# Editing an antibody Fv against a Variovorax DUF1488 protein

The starting design is an antibody Fv set against the strands and nearby loops of a DUF1488 family protein from Variovorax. Every structure here is computed, and every change in binding is a prediction rather than a measurement.

Target sequence, possibly a single domain of the protein: MRSRTPNPIPYRGFDILIQVDRAGDRIFGHADVFANDEFKARLSVGSTRRRTREIRDRLRCLAKSKVDVWALAGPSGAARPH

Starting design: VH: EVQLQESGPSLVKPSQTLSLTCSVTGDSSAAEGLSWIRKFPGNKLEYMGYIAYGGFKHYHPSLKSRISITRDTSKNQHYLQLSSVTTEDTATYYCANLNLDYWGEGTLVTVSA VL: DIVLTQSPATLSVTPGDSVSLSCRASQSVSFMLHWYQQKSHESPRLLIKYAKFLESGIPSRFSGSGSGTDFTLSINSVETEDFGMYFCQQGLSMPLTFGGGTKLEIK

Numbering is sequential along each chain. Binder residues are marked VH or VL, and all others belong to the target.

In CDR-H2, VH Tyr50 hydrogen-bonds to Asp32 and lies against Phe34, with neighboring aromatic residues reaching toward the target's N-terminal loop and Phe39. The light chain covers the area around Phe28, where VL Tyr50 hydrogen-bonds to Asp21, and extends to Arg42 and Ser44. Framework residues add salt bridges, from VH Lys64 to Glu38 and from VL Lys49 to Asp21.

## Variant 1

Is it worth changing VH aspartate 101 to phenylalanine and VL methionine 94 to valine? VH Asp101, in CDR-H3, has no steady contact with the target, while VL Met94, in CDR-L3, rests against Phe39 and Arg42.

Result: Probably not, as binding is predicted to fall. The variant has no reliable pose. Valine may be too short to replace methionine, but either edit could be responsible.

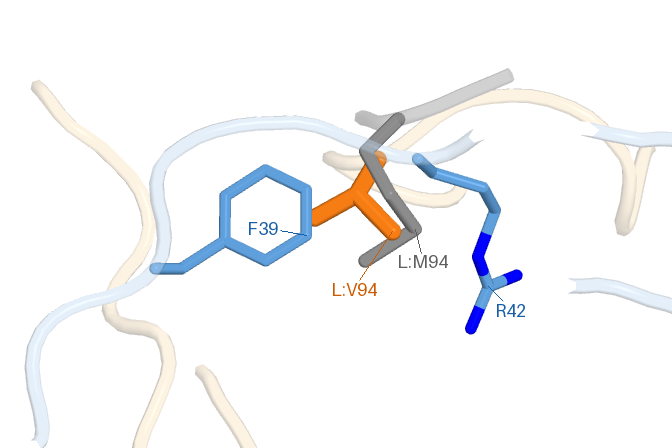
VL methionine 94 to valine beside Phe39 and Arg42, with the old side chain gray, the new one orange and target residues blue. Dashes in these pictures mark polar contacts in a single prediction; the description keeps to bonds found in a majority of the models.

## Variant 2

What is the binding outcome of VL phenylalanine 31 to tryptophan with VL phenylalanine 53 to tyrosine? VL Phe31, in CDR-L1, touches Arg26, Phe28 and Gly46. VL Phe53, in CDR-L2, lies over Ala23, Gly24 and Arg26.

Result: No meaningful shift is predicted, and neither edit is kept. Both rings retain their contacts, the tryptophan also reaches Ser47, and the tyrosine hydrogen-bonds to Asp25. These additions may do little more than replace interactions with water.

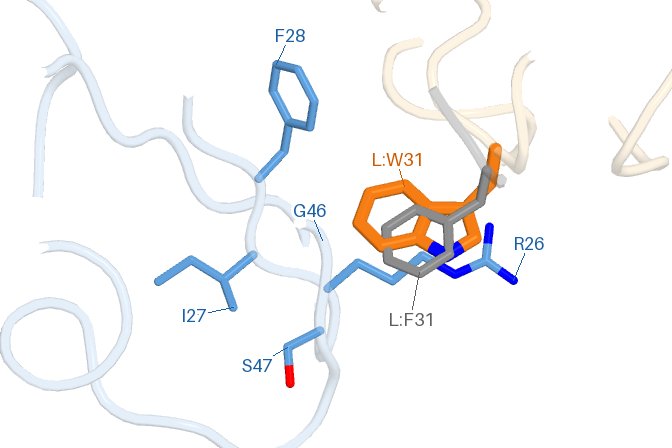
VL phenylalanine 31 to tryptophan, with Arg26, Phe28, Gly46 and Ser47.

## Variant 3

Is VH leucine 98 to isoleucine an upgrade or a downgrade? This CDR-H3 leucine only grazes Gln19.

Result: Neither. It is a predicted sideways move and is not kept. Isoleucine brushes Gln19 just as lightly, so moving the side chain's branch point seems to matter little.

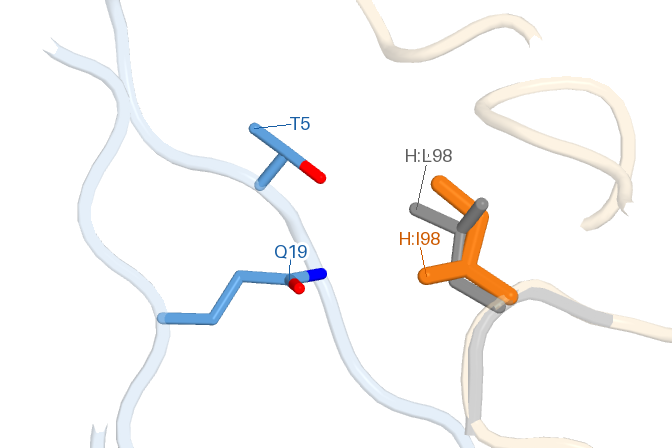
VH leucine 98 to isoleucine, with Thr5 and Gln19.

## Variant 4

Could VH histidine 58 to phenylalanine cost the binder some grip? The histidine, in CDR-H2, sits against Phe39.

Result: No, the predicted grip tightens, and this becomes the running best. The new ring meets the same Phe39. A nonpolar ring probably suits that aromatic partner better than histidine, whose nitrogens are costly to shield from water.

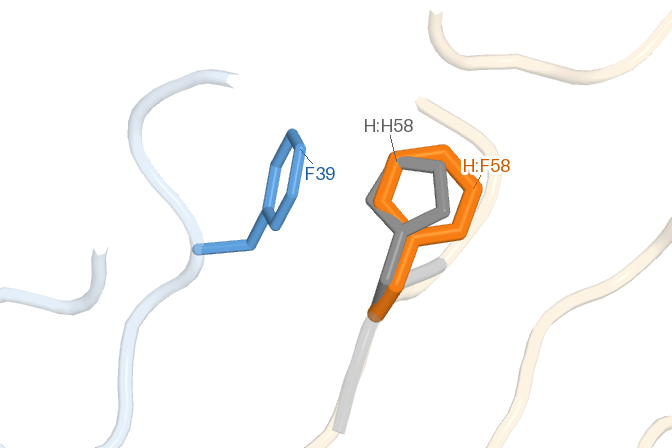
VH histidine 58 to phenylalanine, next to Phe39.

## Variant 5

Is binding gained or reduced with VH serine 29 to arginine and VH tyrosine 53 to phenylalanine? VH Ser29, in CDR-H1, makes no lasting target contact. VH Tyr53, in CDR-H2, touches Thr5 and Pro8 in the running best.

Result: Neither. Predicted binding is about unchanged, and the pair is dropped. The arginine finds no steady partner, while the phenylalanine keeps Thr5 and loses Pro8. The tyrosine's hydroxyl appears dispensable, at least in this combination.

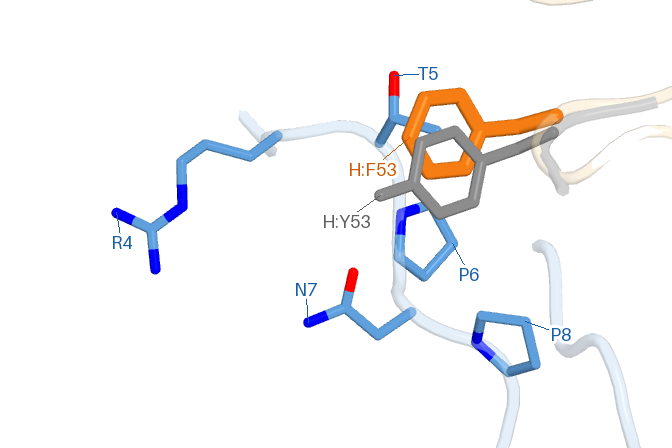
VH tyrosine 53 to phenylalanine, beside the target loop from Arg4 to Pro8.

## Variant 6

Would VL methionine 94 to tryptophan be worth making? The methionine lies against Phe39 and Arg42.

Result: Probably not, since a large loss of binding is predicted. No dependable pose emerges, but this edit stands alone, so the loss belongs to VL position 94. A slender, flexible chain may fit where a broad, rigid ring cannot. The valine variant is also consistent with a need for methionine's shape.

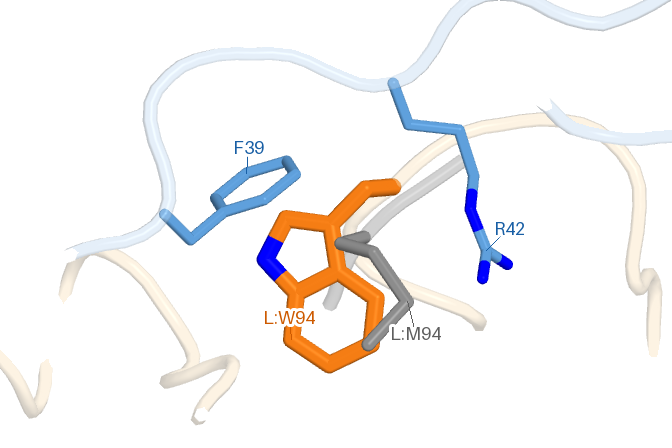
VL methionine 94 to tryptophan, with Phe39 and Arg42.

## Variant 7

What does VH glutamate 32 to aspartate do to binding? In the running best, this CDR-H1 glutamate forms a salt bridge with Arg4.

Result: No real shift is expected, and glutamate stays. The shorter aspartate loses the bridge and merely skims Ser3. A charge pair so near the target's terminus may be too mobile to contribute much.

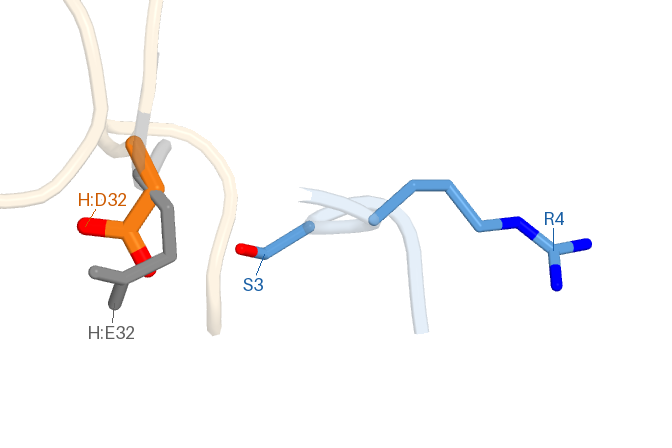
VH glutamate 32 to aspartate, near Ser3 and Arg4.

## Variant 8

For binding, is VH phenylalanine 56 to aspartate a step up or down? This CDR-H2 ring contacts Pro8, Asp15, Leu17 and Phe34.

Result: A large step down is predicted. The variant cannot be placed on the target with confidence. A likely cause is the negative charge, which would face a mostly nonpolar patch and sit close to Asp15.

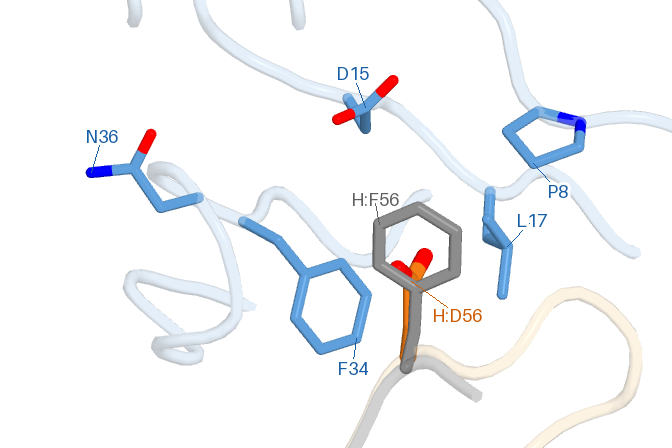
VH phenylalanine 56 to aspartate, laid onto the earlier design's pose, with Pro8, Asp15, Leu17, Phe34 and Asn36.

## Variant 9

Could VH aspartate 101 to asparagine weaken the binder's hold? The aspartate has no steady partner on the target.

Result: No, the hold is predicted to strengthen, giving a new running best. Asparagine has no steady partner either, but the light chain's contacts shift. VL Lys49 gains a hydrogen bond to the Arg22 backbone, and VL Phe53 reaches Phe28. Meanwhile VL Phe31, VL Tyr50 and VL Lys52 lose their packing or hydrogen bonding with Arg26.

Removing the charge while staying small and polar may alter how CDR-H3 sits against the light chain, though the contacts do not establish a cause.

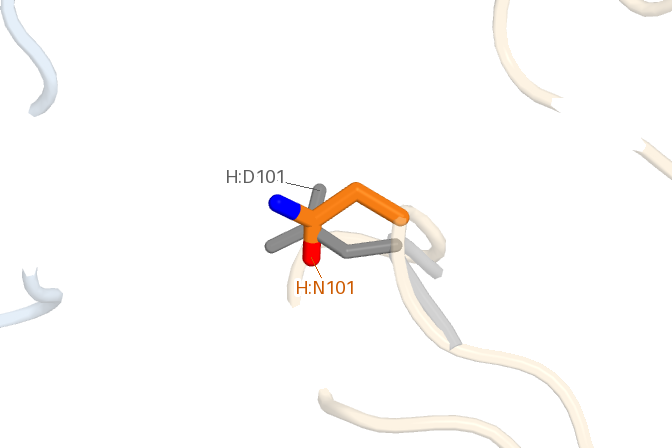
VH aspartate 101 to asparagine, with no target residue close enough to be drawn.

## Variant 10

Does binding rise or fall with VH phenylalanine 56 to glycine and VL glycine 91 to serine? VH Phe56 covers Pro8, Asp15, Leu17 and Phe34. VL Gly91, in CDR-L3, hydrogen-bonds to Arg42 through its backbone.

Result: It is predicted to rise, and both edits join the running best. VH Gly56 only brushes Phe34 and Asp37, but neighboring VH Lys57 now forms backbone-to-backbone hydrogen bonds with Asp37 and Phe39. VL Ser91 keeps the bond to Arg42, and VL Met32 loses a contact with Val45.

Glycine may let CDR-H2 settle against the target's strand edge, removing the ring without introducing aspartate's charge. Since the edits come together, neither can be given the credit alone.

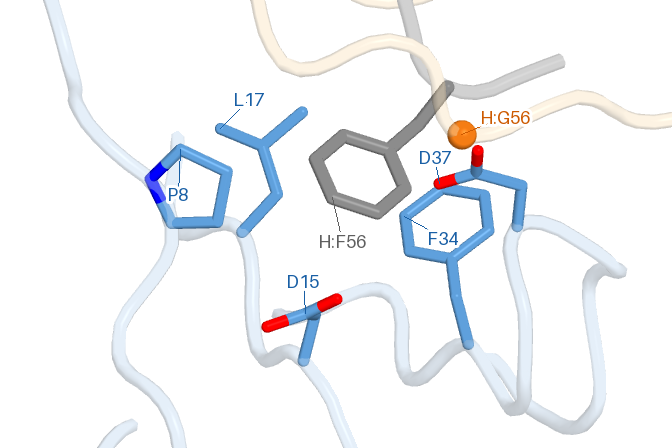
VH phenylalanine 56 to glycine, with Pro8, Asp15, Leu17, Phe34 and Asp37.

## Variant 11

Is VL phenylalanine 53 to tryptophan worth it? The phenylalanine now spans Ala23, Gly24, Arg26 and Phe28.

Result: Probably not, because weaker binding is predicted. Tryptophan keeps Ala23 and Gly24 and hydrogen-bonds to the Ala23 backbone, but leaves Arg26 and Phe28. VL Phe31 regains Arg26, while VL Lys49 loses its bond to Arg22. The larger ring seems to fit this turn less well.

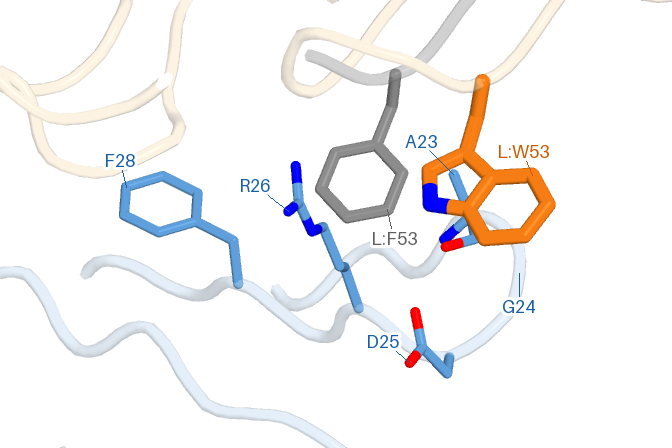
VL phenylalanine 53 to tryptophan, with Ala23, Gly24, Asp25, Arg26 and Phe28.

## Variant 12

How does binding respond to VL leucine 96 to tryptophan? This CDR-L3 leucine makes only glancing contact with Arg42.

Result: A large reduction is predicted. Tryptophan presses more fully against Arg42, so the contacts do not explain the loss. This position usually lies at the junction of VH and VL, where extra bulk could disturb their pairing.

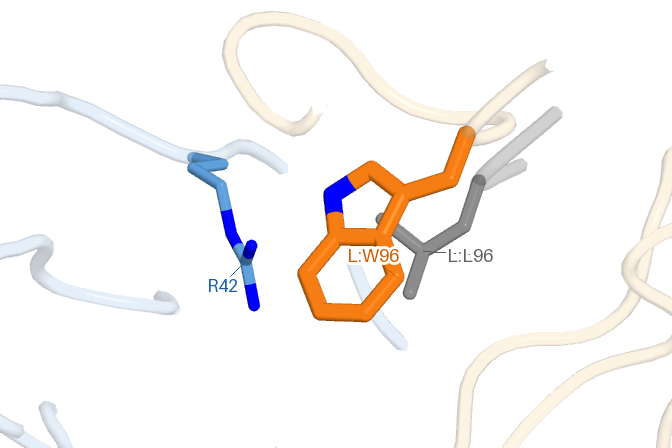
VL leucine 96 to tryptophan, beside Arg42.

## Variant 13

Is VH phenylalanine 58 to arginine with VL serine 91 to histidine an upgrade or a downgrade? VH Phe58 rests on Phe39, and the VL Ser91 backbone bonds to Arg42.

Result: A large predicted downgrade. Both contacts survive, VL His91 adds His30, and VH Ala52 reaches Leu17, but VL Met32 comes off Phe28. Arginine may be a poor substitute for a nonpolar ring, or histidine may crowd the interface. The two effects cannot be separated here.

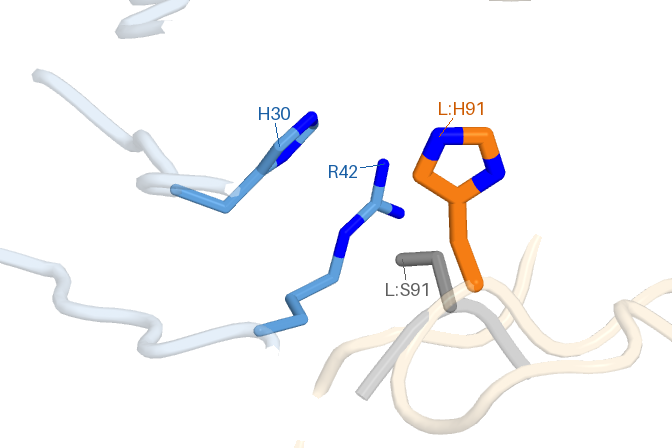
VL serine 91 to histidine, with His30 and Arg42.

## Variant 14

Could VL phenylalanine 53 to leucine loosen the grip? The ring lies across Ala23, Gly24, Arg26 and Phe28.

Result: Yes, the predicted grip loosens sharply. Leucine retains only Ala23, and VL Lys49 loses both Arg22 and Ala23. New contacts from VL Phe31 to Arg26 and Phe28, and from VH Tyr53 to Leu17, do not compensate. Taken with the tyrosine and tryptophan variants, this suggests that a flat, six-membered ring suits the site.

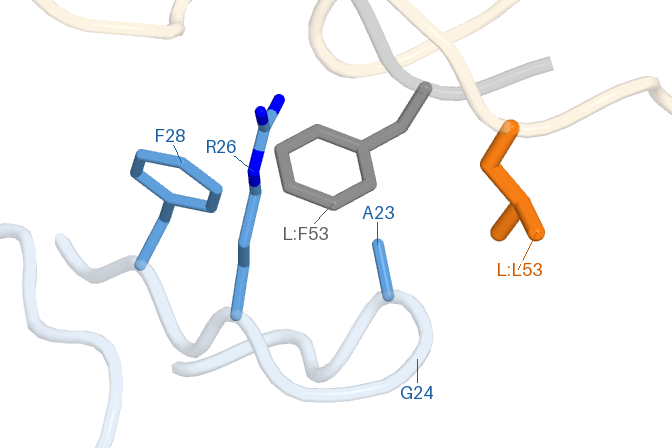
VL phenylalanine 53 to leucine, with Ala23, Gly24, Arg26 and Phe28.

## Variant 15

Is binding gained or reduced with VH tyrosine 50 to lysine and VH glycine 56 to isoleucine? VH Tyr50 hydrogen-bonds to Asp32 and leans on Phe34, while VH Gly56 lightly touches Phe34 and Asp37.

Result: Greatly reduced, by prediction, and no trustworthy pose is found. Lysine might pair with Asp32 but offers no ring to Phe34, and branched isoleucine could obstruct the backbone bonds of VH Lys57. Either or both may account for the loss.

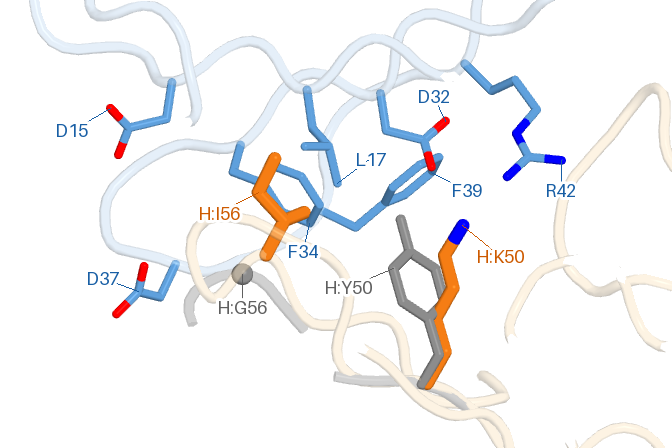
VH tyrosine 50 to lysine and VH glycine 56 to isoleucine, laid onto the earlier design's pose, with target residues including Asp32, Phe34, Asp37 and Phe39.

## The best design and what the target wants

Variant 10 is the best overall, with a confidently modelled interface and far better predicted binding than the start. It carries VH histidine 58 to phenylalanine, VH aspartate 101 to asparagine, VH phenylalanine 56 to glycine and VL glycine 91 to serine.

Final design: VH: EVQLQESGPSLVKPSQTLSLTCSVTGDSSAAEGLSWIRKFPGNKLEYMGYIAYGGGKFYHPSLKSRISITRDTSKNQHYLQLSSVTTEDTATYYCANLNLNYWGEGTLVTVSA VL: DIVLTQSPATLSVTPGDSVSLSCRASQSVSFMLHWYQQKSHESPRLLIKYAKFLESGIPSRFSGSGSGTDFTLSINSVETEDFGMYFCQQSLSMPLTFGGGTKLEIK

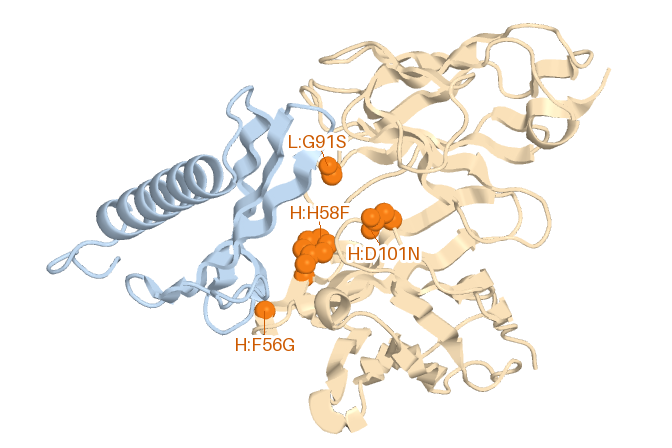
The whole final complex, with the target pale blue, the binder pale orange and side chains that differ from the start as orange spheres.

Around Phe39, the predictions favor a nonpolar ring at VH 58 and a flexible methionine at VL 94. They favor glycine at VH 56 together with serine at VL 91, a combination in which the VH Lys57 backbone pairs with Asp37 and Phe39. Around Ala23 and Phe28, they favor phenylalanine at VL 53, with tyrosine apparently tolerated. Off the interface, neutral asparagine is preferred to aspartate at VH 101.

The modelled interface also rests on VH Tyr50 at Asp32 and Phe34, VL Tyr50 and VL Lys49 at Asp21, VL Met32 at Phe28, and VH Lys64 at Glu38, though none is tested alone.

The predictions argue against tryptophan at VL 53, 94 or 96, leucine at VL 53, and aspartate at VH 56. They also disfavor the pairs that bring a positive charge to VH 50 or VH 58. Across these variants, well-fitting side chains fare better than ones that simply add bulk and contact.